# A nanobody against a Tsi6 domain-containing protein

The target was a Tsi6 domain-containing protein from Gammaproteobacteria, possibly a single domain of a longer chain.

Target sequence: MTATDRLSLLQYEHLGLDDVAAAEFKVALGELRKLALGDRYEHHAALHLGDIAEAENRQQLDQTKNWGIGFLQGLTCAQTLTEEQVRALRGVFQAAAKRSLARMPG

The site was a largely helical surface with adjoining loops, mixing acidic, histidine and hydrophobic side chains. The binder was a 112-residue nanobody, numbered sequentially rather than by an antibody scheme.

Starting design: EVQLVESGGGLVQAGGSLRLSCVASGINIIGHRMAWYRQPPGNERDWVATISAFHAGYADSVKGRFTVSRDNAKNTLYLQMNSLEPEDTATYYCWDFETEIWGQGTLVTVSS

The predicted pose of the binder on its target:
């Protein structure tokens, strides 16, 4: 299964998302792909973006944000990406979380 | 070492039920996006069901008949299959999106 197949599969398996959440996920994926981090990082980052888009309330969103922070801290600790790359990825996660929060009532 | 091991397959009559298990070892699957796939004899592996931290989704061919669930205490993914049809005959595999690992598969044969 290629990285492209895995990303398509994530979108397919979220077919039950409402139109707004699905559109937000697609935007976030586009931003992620522009970073050109490589298949492994892109795959795992996309899983986090999917969780963020899937969140239905503030508690779920906070959980997905914390998981993303842990992932970014792990990347920083391992020094597998540059600081600039990690900062850019953090921005993608933050933008996705902001969109998801704006979608929520209250 | 990370492993996924499916079990619970077997021979069952049409209309019957089976419960498949996928036991994970070497990782904790809480919150993981995981899926069940199946490969009918002589065919490609088809998506069956996915479970995420928050939701479950199903292929149209199994909606209302199959239920995916997870027991976090047992680190196990389940597929409850009801109202089985001969077309459900396949080897069933579990997949973990996080580790990108397949299980070895468990054979389900549904006789008419």
């Amino acid at each position: 299964m290629t990285a492209t197949d895995r990303l398509s599969l994530l979108q397919y398996e979220h077919l039950g998302l409402d139109d707004v959440a699905a559109a937000e996920f697609k935007v976030a994926l586009g931003e992620l792909r522009k970073l050109a981090l490589g298949d492994r990082y892109e795959h795992h980052a996309a899983l986090h973006l999917g969780d963020i888009a899937e969140a239905e309330n503030r508690q779920q969103l906070d959980q997905t944000k914390n998981w993303g922070i842990g992932f970014l801290q792990g990347l920083t600790c391992a020094q597998t990406l540059t600081e600039e790359q990690v900062r850019a990825l953090r921005g993608v996660f933050q933008a996705a979380a902001k969109r998801s929060l704006a979608r929520m009532p209250g | 070492e990370v492993q996924l091991v499916e079990s619970g397959g077997g021979l069952v009559q049409a209309g019957g039920s089976l419960r498949l298990s996928c036991v994970a070892s070497g990782i904790n699957i809480i919150g993981h996006r995981m899926a069940w796939y199946r490969q009918p004899p002589g065919n490609e592996r088809d998506w069956v069901a996915t479970i995420s931290a928050f939701h479950a989704g199903y292929a149209d061919s199994v909606k209302g008949r199959f239920t995916v669930s997870r027991d976090n205490a047992k680190n196990t993914l389940y597929l409850q299959m009801n109202s089985l049809e001969p077309e459900d005959t396949a080897t069933y595999y579990c997949w973990d999106f996080e580790t990108e690992i397949w299980g070895q598969g468990t054979l389900v044969t549904v006789s008419s």

Every structure and effect described here was computed, and none was confirmed by experiment. Each candidate was built on, and compared with, the best design so far, called the baseline. All replacements were in the binder.

## CDR1 and CDR2 at the acidic patch

Ala35Ser/His55Phe was predicted to make the nanobody bind much worse. In CDR2, His55 had hydrogen-bonded to and rested against target Glu54 and Glu56, whereas Phe55 only grazed Glu54. Neighbouring Phe54 also lost some packing, and new contacts with target His14 and Leu15 did not compensate. Position 35 made no steady contact in either form. Losing histidine's polar ring beside two carboxylates was the likelier cause, although neither replacement was tested alone.

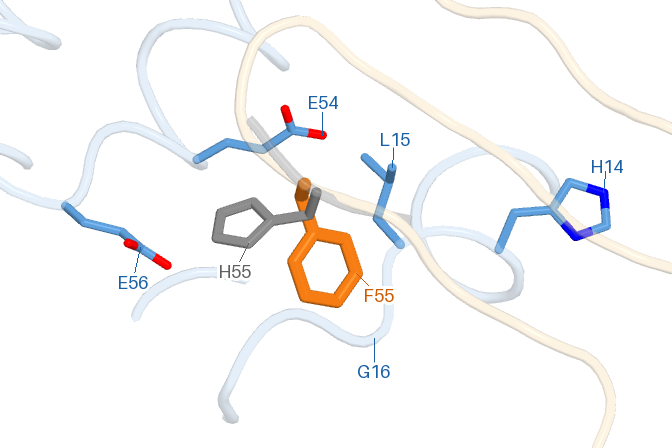
His55Phe near target Glu54 and Glu56, with the old side chain in gray, the new one in orange and target residues in blue. These views use one predicted model apiece and draw its polar contacts as dashes; some don't hold up in repeat predictions, and the text doesn't count them.

Arg33Asn was classified as strongly affinity-reducing in the prediction. In CDR1, Arg33 had formed salt bridges with target Asp51 and Glu54 and packed against Leu10. The variant could not be placed reliably on the target, probably because a short, neutral amide could not stand in for a long cation spanning two acids.

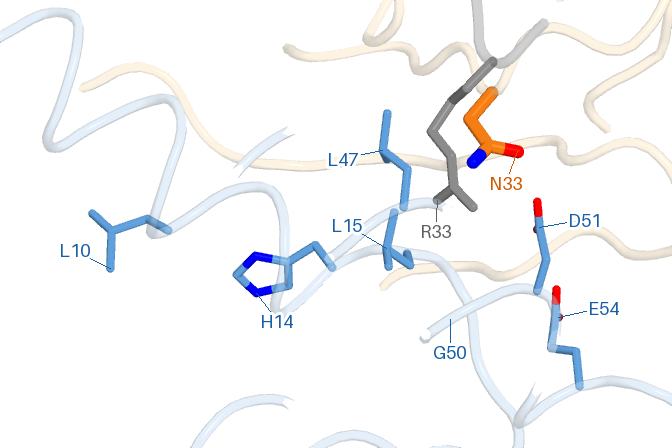
Arg33Asn with target Leu10, Asp51 and Glu54.

## The aromatic side chains of CDR3 and CDR2

Carrying Phe97Tyr, the binder was essentially unchanged in predicted binding, and the baseline stood. This CDR3 residue kept its packing on target Leu10 and its backbone hydrogen bond to His43, but lost contact with Leu47. The added hydroxyl appeared tolerable without offering any benefit.

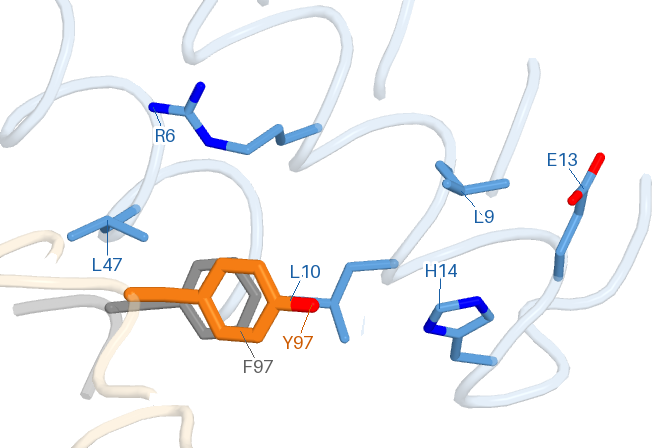
Phe97Tyr among target Leu10, His14 and Leu47.

Phe54Gln was expected to weaken the complex severely. The CDR2 phenylalanine had lain against target Glu54, Ala55, Gln60, Thr64 and Trp67, and with glutamine no dependable pose emerged. A flexible, polar side chain presumably could not reproduce the ring's close fit.

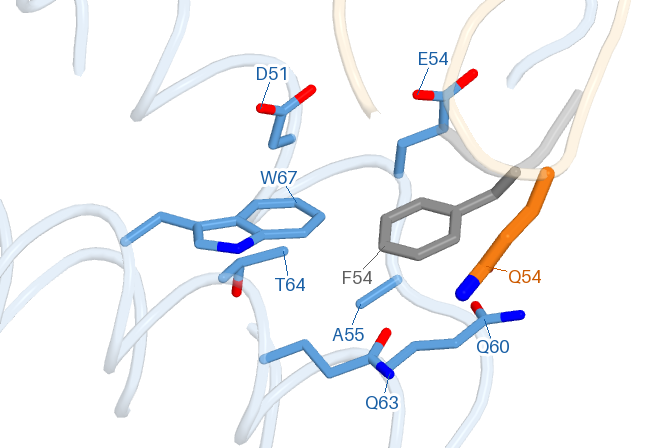
Phe54Gln, laid onto the earlier design's pose, with target Gln60, Thr64 and Trp67.

## CDR2 and CDR3 along the target's leucines

The Thr50Asn variant kept roughly the modelled binding strength of the baseline and was not adopted. Thr50 in CDR2 had no steady contact, while Asn50 hydrogen-bonded to the backbone of target His14 and packed on Leu15 and Gly16. The pose shifted, bringing binder Arg33 and Phe97 against Leu15 but costing the His55 hydrogen bond to target Glu54 and the Glu98 packing on target Leu47. Gains and losses seemed to cancel.

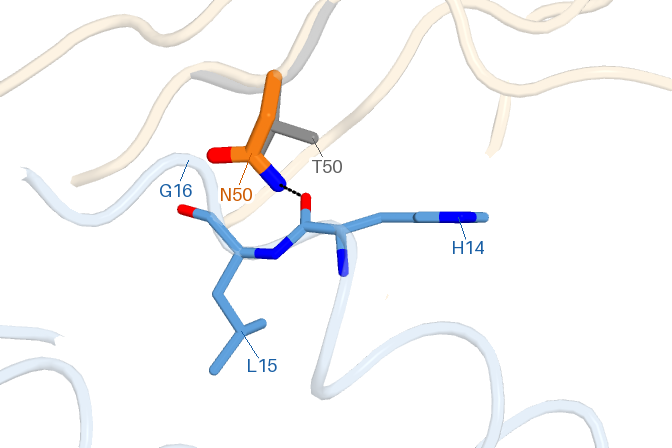
Thr50Asn beside target His14, Leu15 and Gly16, with the old binder laid onto the new pose.

Predicted affinity after Ser52Ile/Phe97Tyr was greatly reduced. Ser52 in CDR2 had hydrogen-bonded to target Glu54, and Phe97 had covered Leu10 and Leu47, but the variant had no trustworthy placement. Since Tyr97 alone had been neutral, suspicion fell on isoleucine, whose side chain offered no hydrogen-bond donor.

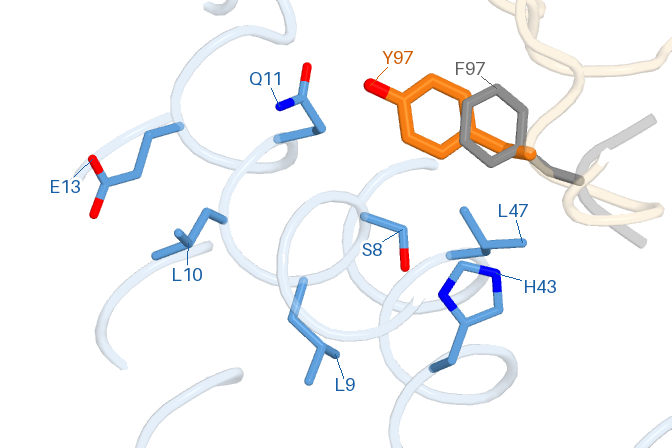
Phe97Tyr with target Leu10, His43 and Leu47.

Trp95Leu/Phe97Glu made the nanobody a worse binder in the model. Glu97 only brushed target Leu7, Leu10 and Leu47, and the backbone hydrogen bond to His43 disappeared, although binder Arg33 picked up contacts with target Gln11 and Leu15. A carboxylate was plausibly a poor partner for leucines. Position 95 had no steady contact before or after, but an effect on CDR3's shape could not be excluded.

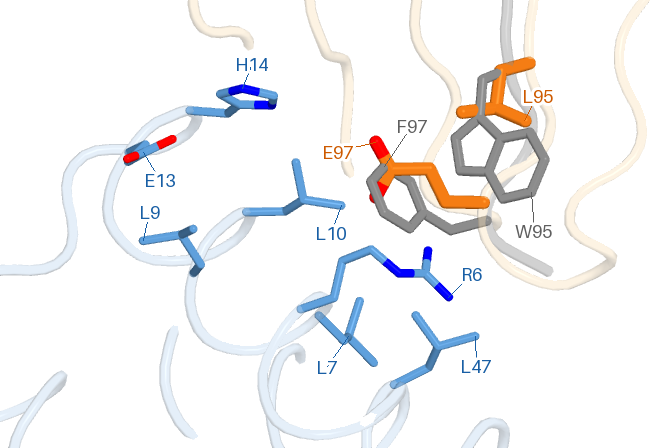
Trp95Leu/Phe97Glu with target Leu7, Leu10 and Leu47.

## Around target Glu54

Ser52Tyr fell into the affinity-reducing class by prediction. Tyrosine packed on target Leu15 in place of serine's hydrogen bond to Glu54. The backbone of binder residues 53 to 55 now bonded to Glu54, but Arg33 lost its salt bridge to that acid. The original polar network was apparently worth more than the new arrangement.

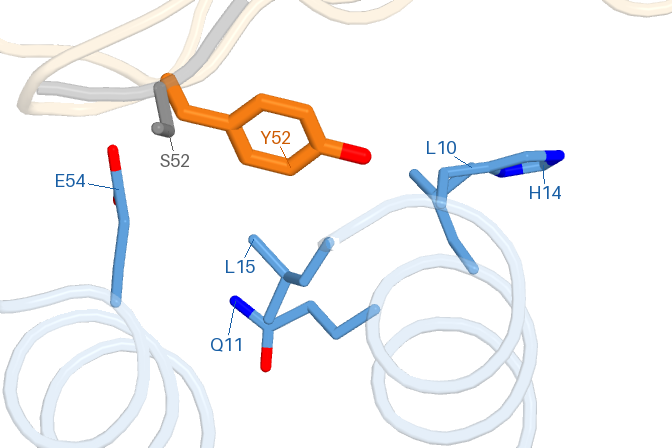
Ser52Tyr near target Leu15 and Glu54.

With Arg33Gln/Ala53Ile, computed binding was badly impaired relative to the baseline. No credible pose remained to replace the Arg33 salt bridges or the packing of Ala53 on target Trp67. Loss of the charge fitted the Arg33Asn result, though the larger isoleucine might also have crowded the tryptophan.

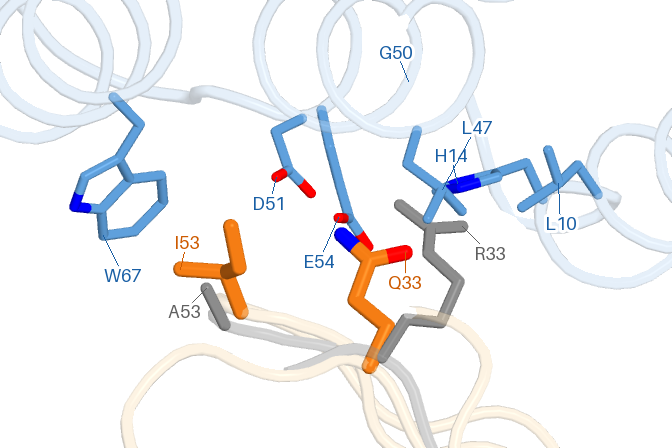
Arg33Gln/Ala53Ile, laid onto the earlier design's pose, with target Asp51, Glu54 and Trp67.

Arg33Tyr/Phe54Ser was expected to leave a far weaker complex. It removed both the cation facing target Asp51 and Glu54 and the ring against Thr64 and Trp67, and the binder's position became uncertain. Either loss might have sufficed.

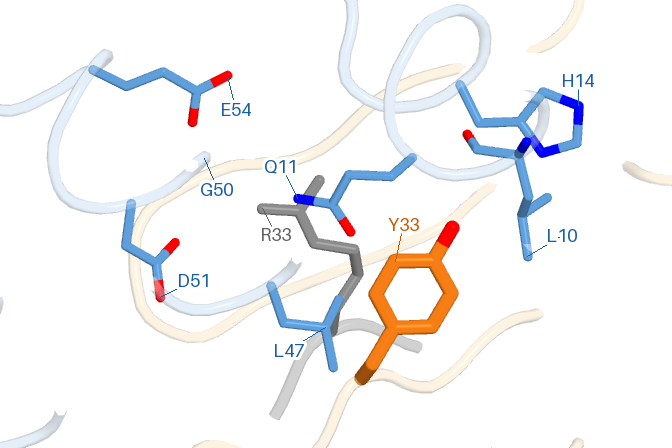
Arg33Tyr with target Leu10, Asp51 and Glu54.

## CDR3 beside target His43

The modelled interaction of Phe97Leu/Glu98Ala gained strength, and this candidate became the baseline. Leu97 kept the contacts with target Leu10 and Leu47 and the backbone bond to His43, and added packing on Leu7 and His43. Ala98 gave up glutamate's packing on Leu47 but made its own backbone hydrogen bond to His43. Binder Arg33 also reached target Leu7 and Gly50. Closer seating of the loop, or one less negative charge near an acidic surface, could have explained the gain, but neither replacement could be credited alone.

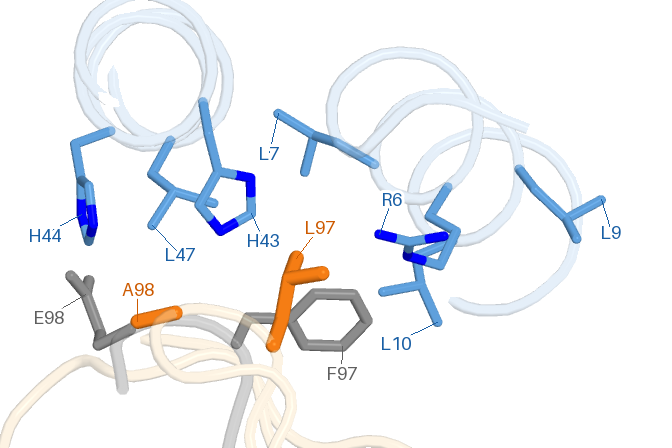
Phe97Leu/Glu98Ala with target Leu7, Leu10, His43 and Leu47.

## Polar contacts across the three loops

Affinity after Ser52Ile/Glu100Gln was predicted to drop sharply. In the new baseline, Ser52 touched target Leu15 and bonded to Glu54, while Glu100 in CDR3 formed a salt bridge with target Arg6. The variant had no reliable pose, so the two losses could not be separated.

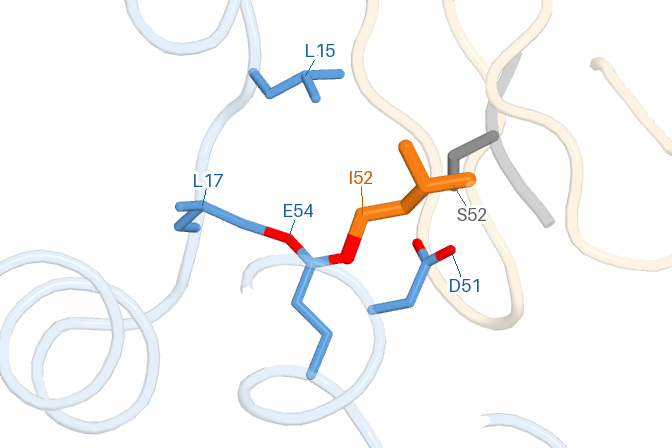
Ser52Ile with target Leu15, Asp51 and Glu54.

Arg33Gly was predicted to make binding far worse. Besides its two salt bridges, Arg33 had by now been packing on target Leu7 and Gly50 and hydrogen-bonding to the backbone of Leu47 and Gly50. Glycine left no side chain for any of this, and no convincing complex was found.

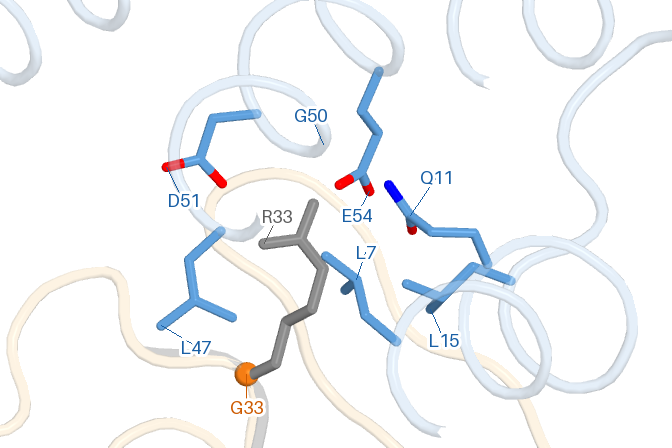
Arg33Gly, laid onto the earlier design's pose, with target Gly50, Asp51 and Glu54.

Ser52Ile alone was classed as strongly affinity-reducing in the model. With the hydroxyl that bonded to target Glu54 gone, the binder again lacked a dependable placement, so this replacement could have accounted for both earlier pairs containing it. Size alone was an unlikely cause, since the larger tyrosine had kept a pose. Both lost serine's hydrogen bond, and isoleucine's branching near the backbone may have added strain.

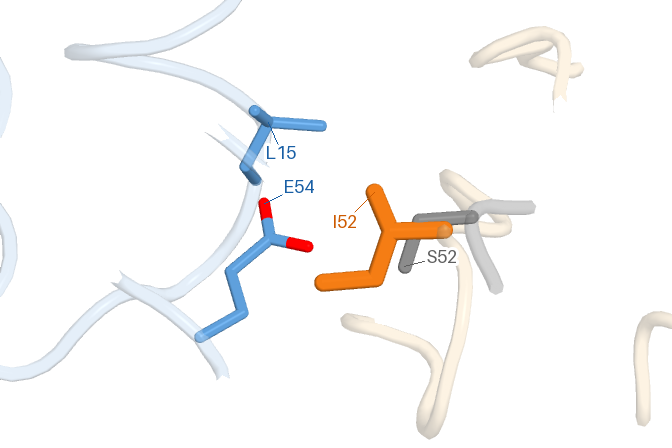
Ser52Ile beside target Leu15 and Glu54.

## CDR2 against target Trp67

Carrying Phe54Trp/Ala56Asn, the binder was heavily impaired in predicted binding. Phe54 had still been seated against target Gln60, Thr64 and Trp67, while Ala56 had only skimmed Leu15. Enlarging both left no well-defined pose and no indication of which mattered.

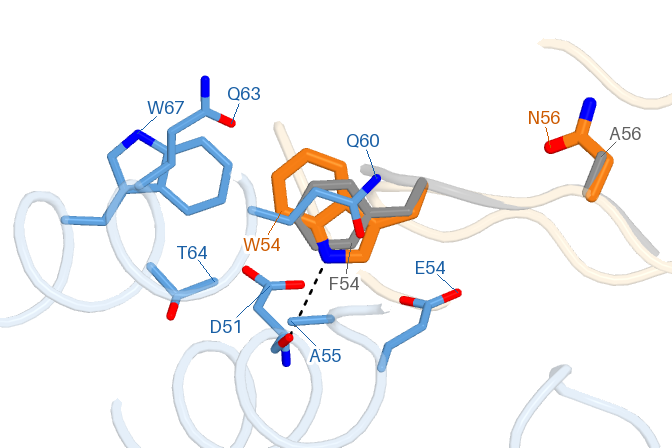
Phe54Trp/Ala56Asn with target Gln60, Thr64 and Trp67.

Phe54Trp by itself was expected to weaken the complex greatly. Phenylalanine's packing again gave way to an uncertain placement, showing that Asn56 was not needed for the loss. Together with the glutamine result, this suggested a surface that selected for the size and shape of a phenyl ring, with aromatic character alone being insufficient.

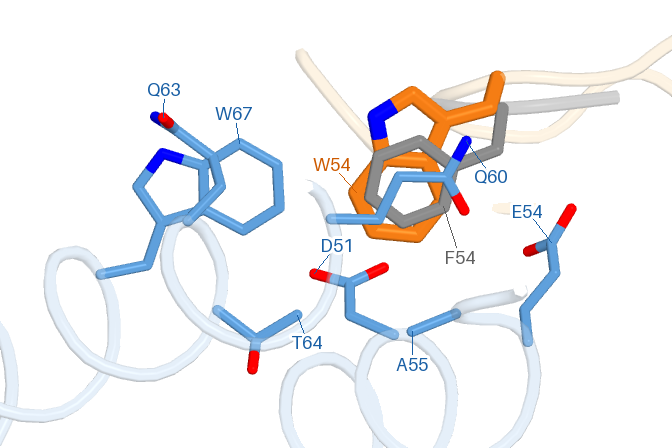
Phe54Trp with target Glu54, Gln60, Thr64 and Trp67.

## CDR3 and the neighbouring helices

The Glu100Arg variant gained computed binding strength over the baseline and replaced it. Glu100 had paired with target Arg6, whereas Arg100 formed a salt bridge with Asp39 and both hydrogen-bonded to and packed on His43. The pose shifted: binder Arg33 left target Leu7 and Gly50 for Leu15, and framework Tyr37 gained a hydrogen bond to target His14. Reversing the charge seemed to pay because an alternative partner lay within reach.

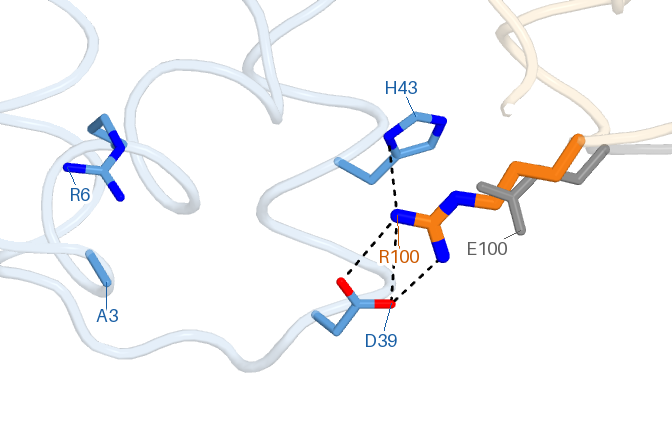
Glu100Arg with target Arg6, Asp39 and His43.

Predicted affinity after Leu97Phe improved, and the replacement was kept. In the shifted pose, Leu97 had packed only on target Leu47. Phenylalanine retained that contact and the backbone bond to His43 while extending to His14 and Leu15, and binder His55 gained a hydrogen bond to the backbone of target Glu54. The larger ring probably suited the new pose better, illustrating how a position's preference can depend on the rest of the interface.

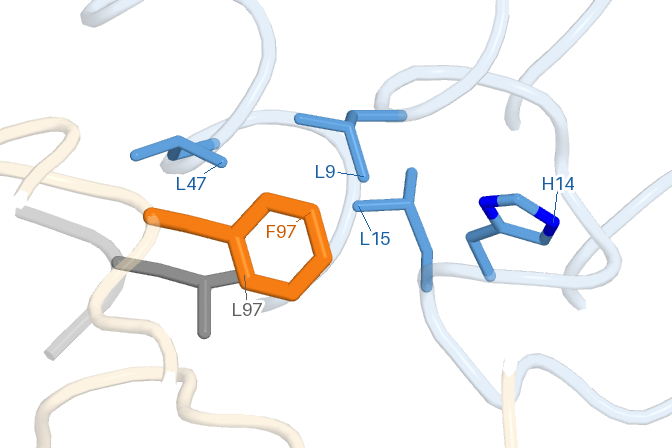
Leu97Phe among target His14, Leu15 and Leu47.

## What the target wants from a binder

That candidate was the best overall. It differed from the start only by Glu98Ala/Glu100Arg, had a confidently modelled interface and was predicted to bind far better.

Final design: EVQLVESGGGLVQAGGSLRLSCVASGINIIGHRMAWYRQPPGNERDWVATISAFHAGYADSVKGRFTVSRDNAKNTLYLQMNSLEPEDTATYYCWDFATRIWGQGTLVTVSS

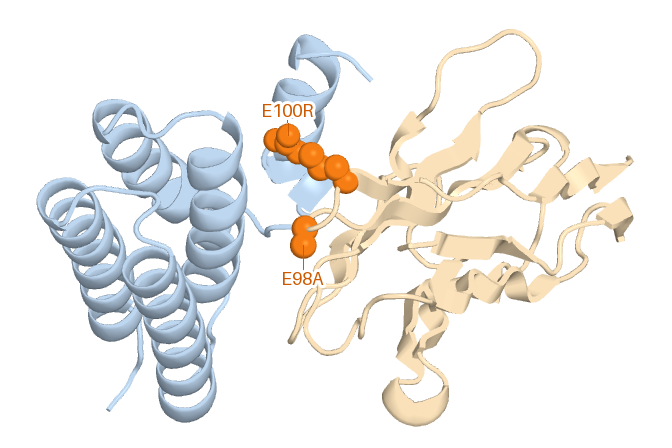
The whole final complex, with the target in pale blue, the binder in pale orange and side chains that differ from the start as orange spheres.

The predictions favored two long, positive side chains: Arg33 for target Asp51 and Glu54, and Arg100 for target Asp39 and His43. In CDR2, they favored a small hydroxyl at 52 for target Glu54 and phenylalanine at 54 against target Gln60, Gln63, Thr64 and Trp67. A polar histidine at 55, beside target Glu54 and Glu56, had less direct support.

Position 97 called for a hydrophobic side chain, with phenylalanine preferred over target His14, Leu15 and Leu47 in the final pose. Ala98, whose backbone bonded to target His44, was never tested alone. Binder Tyr37, Trp47 and Thr50 completed the interface around target His14 to Gly16, though the first two were never varied.

The predictions argued against removing the charge at 33, putting isoleucine or tyrosine at 52, or exchanging Phe54 for a polar or larger residue. More tentatively, they also disfavored phenylalanine at 55 and an acid at 97.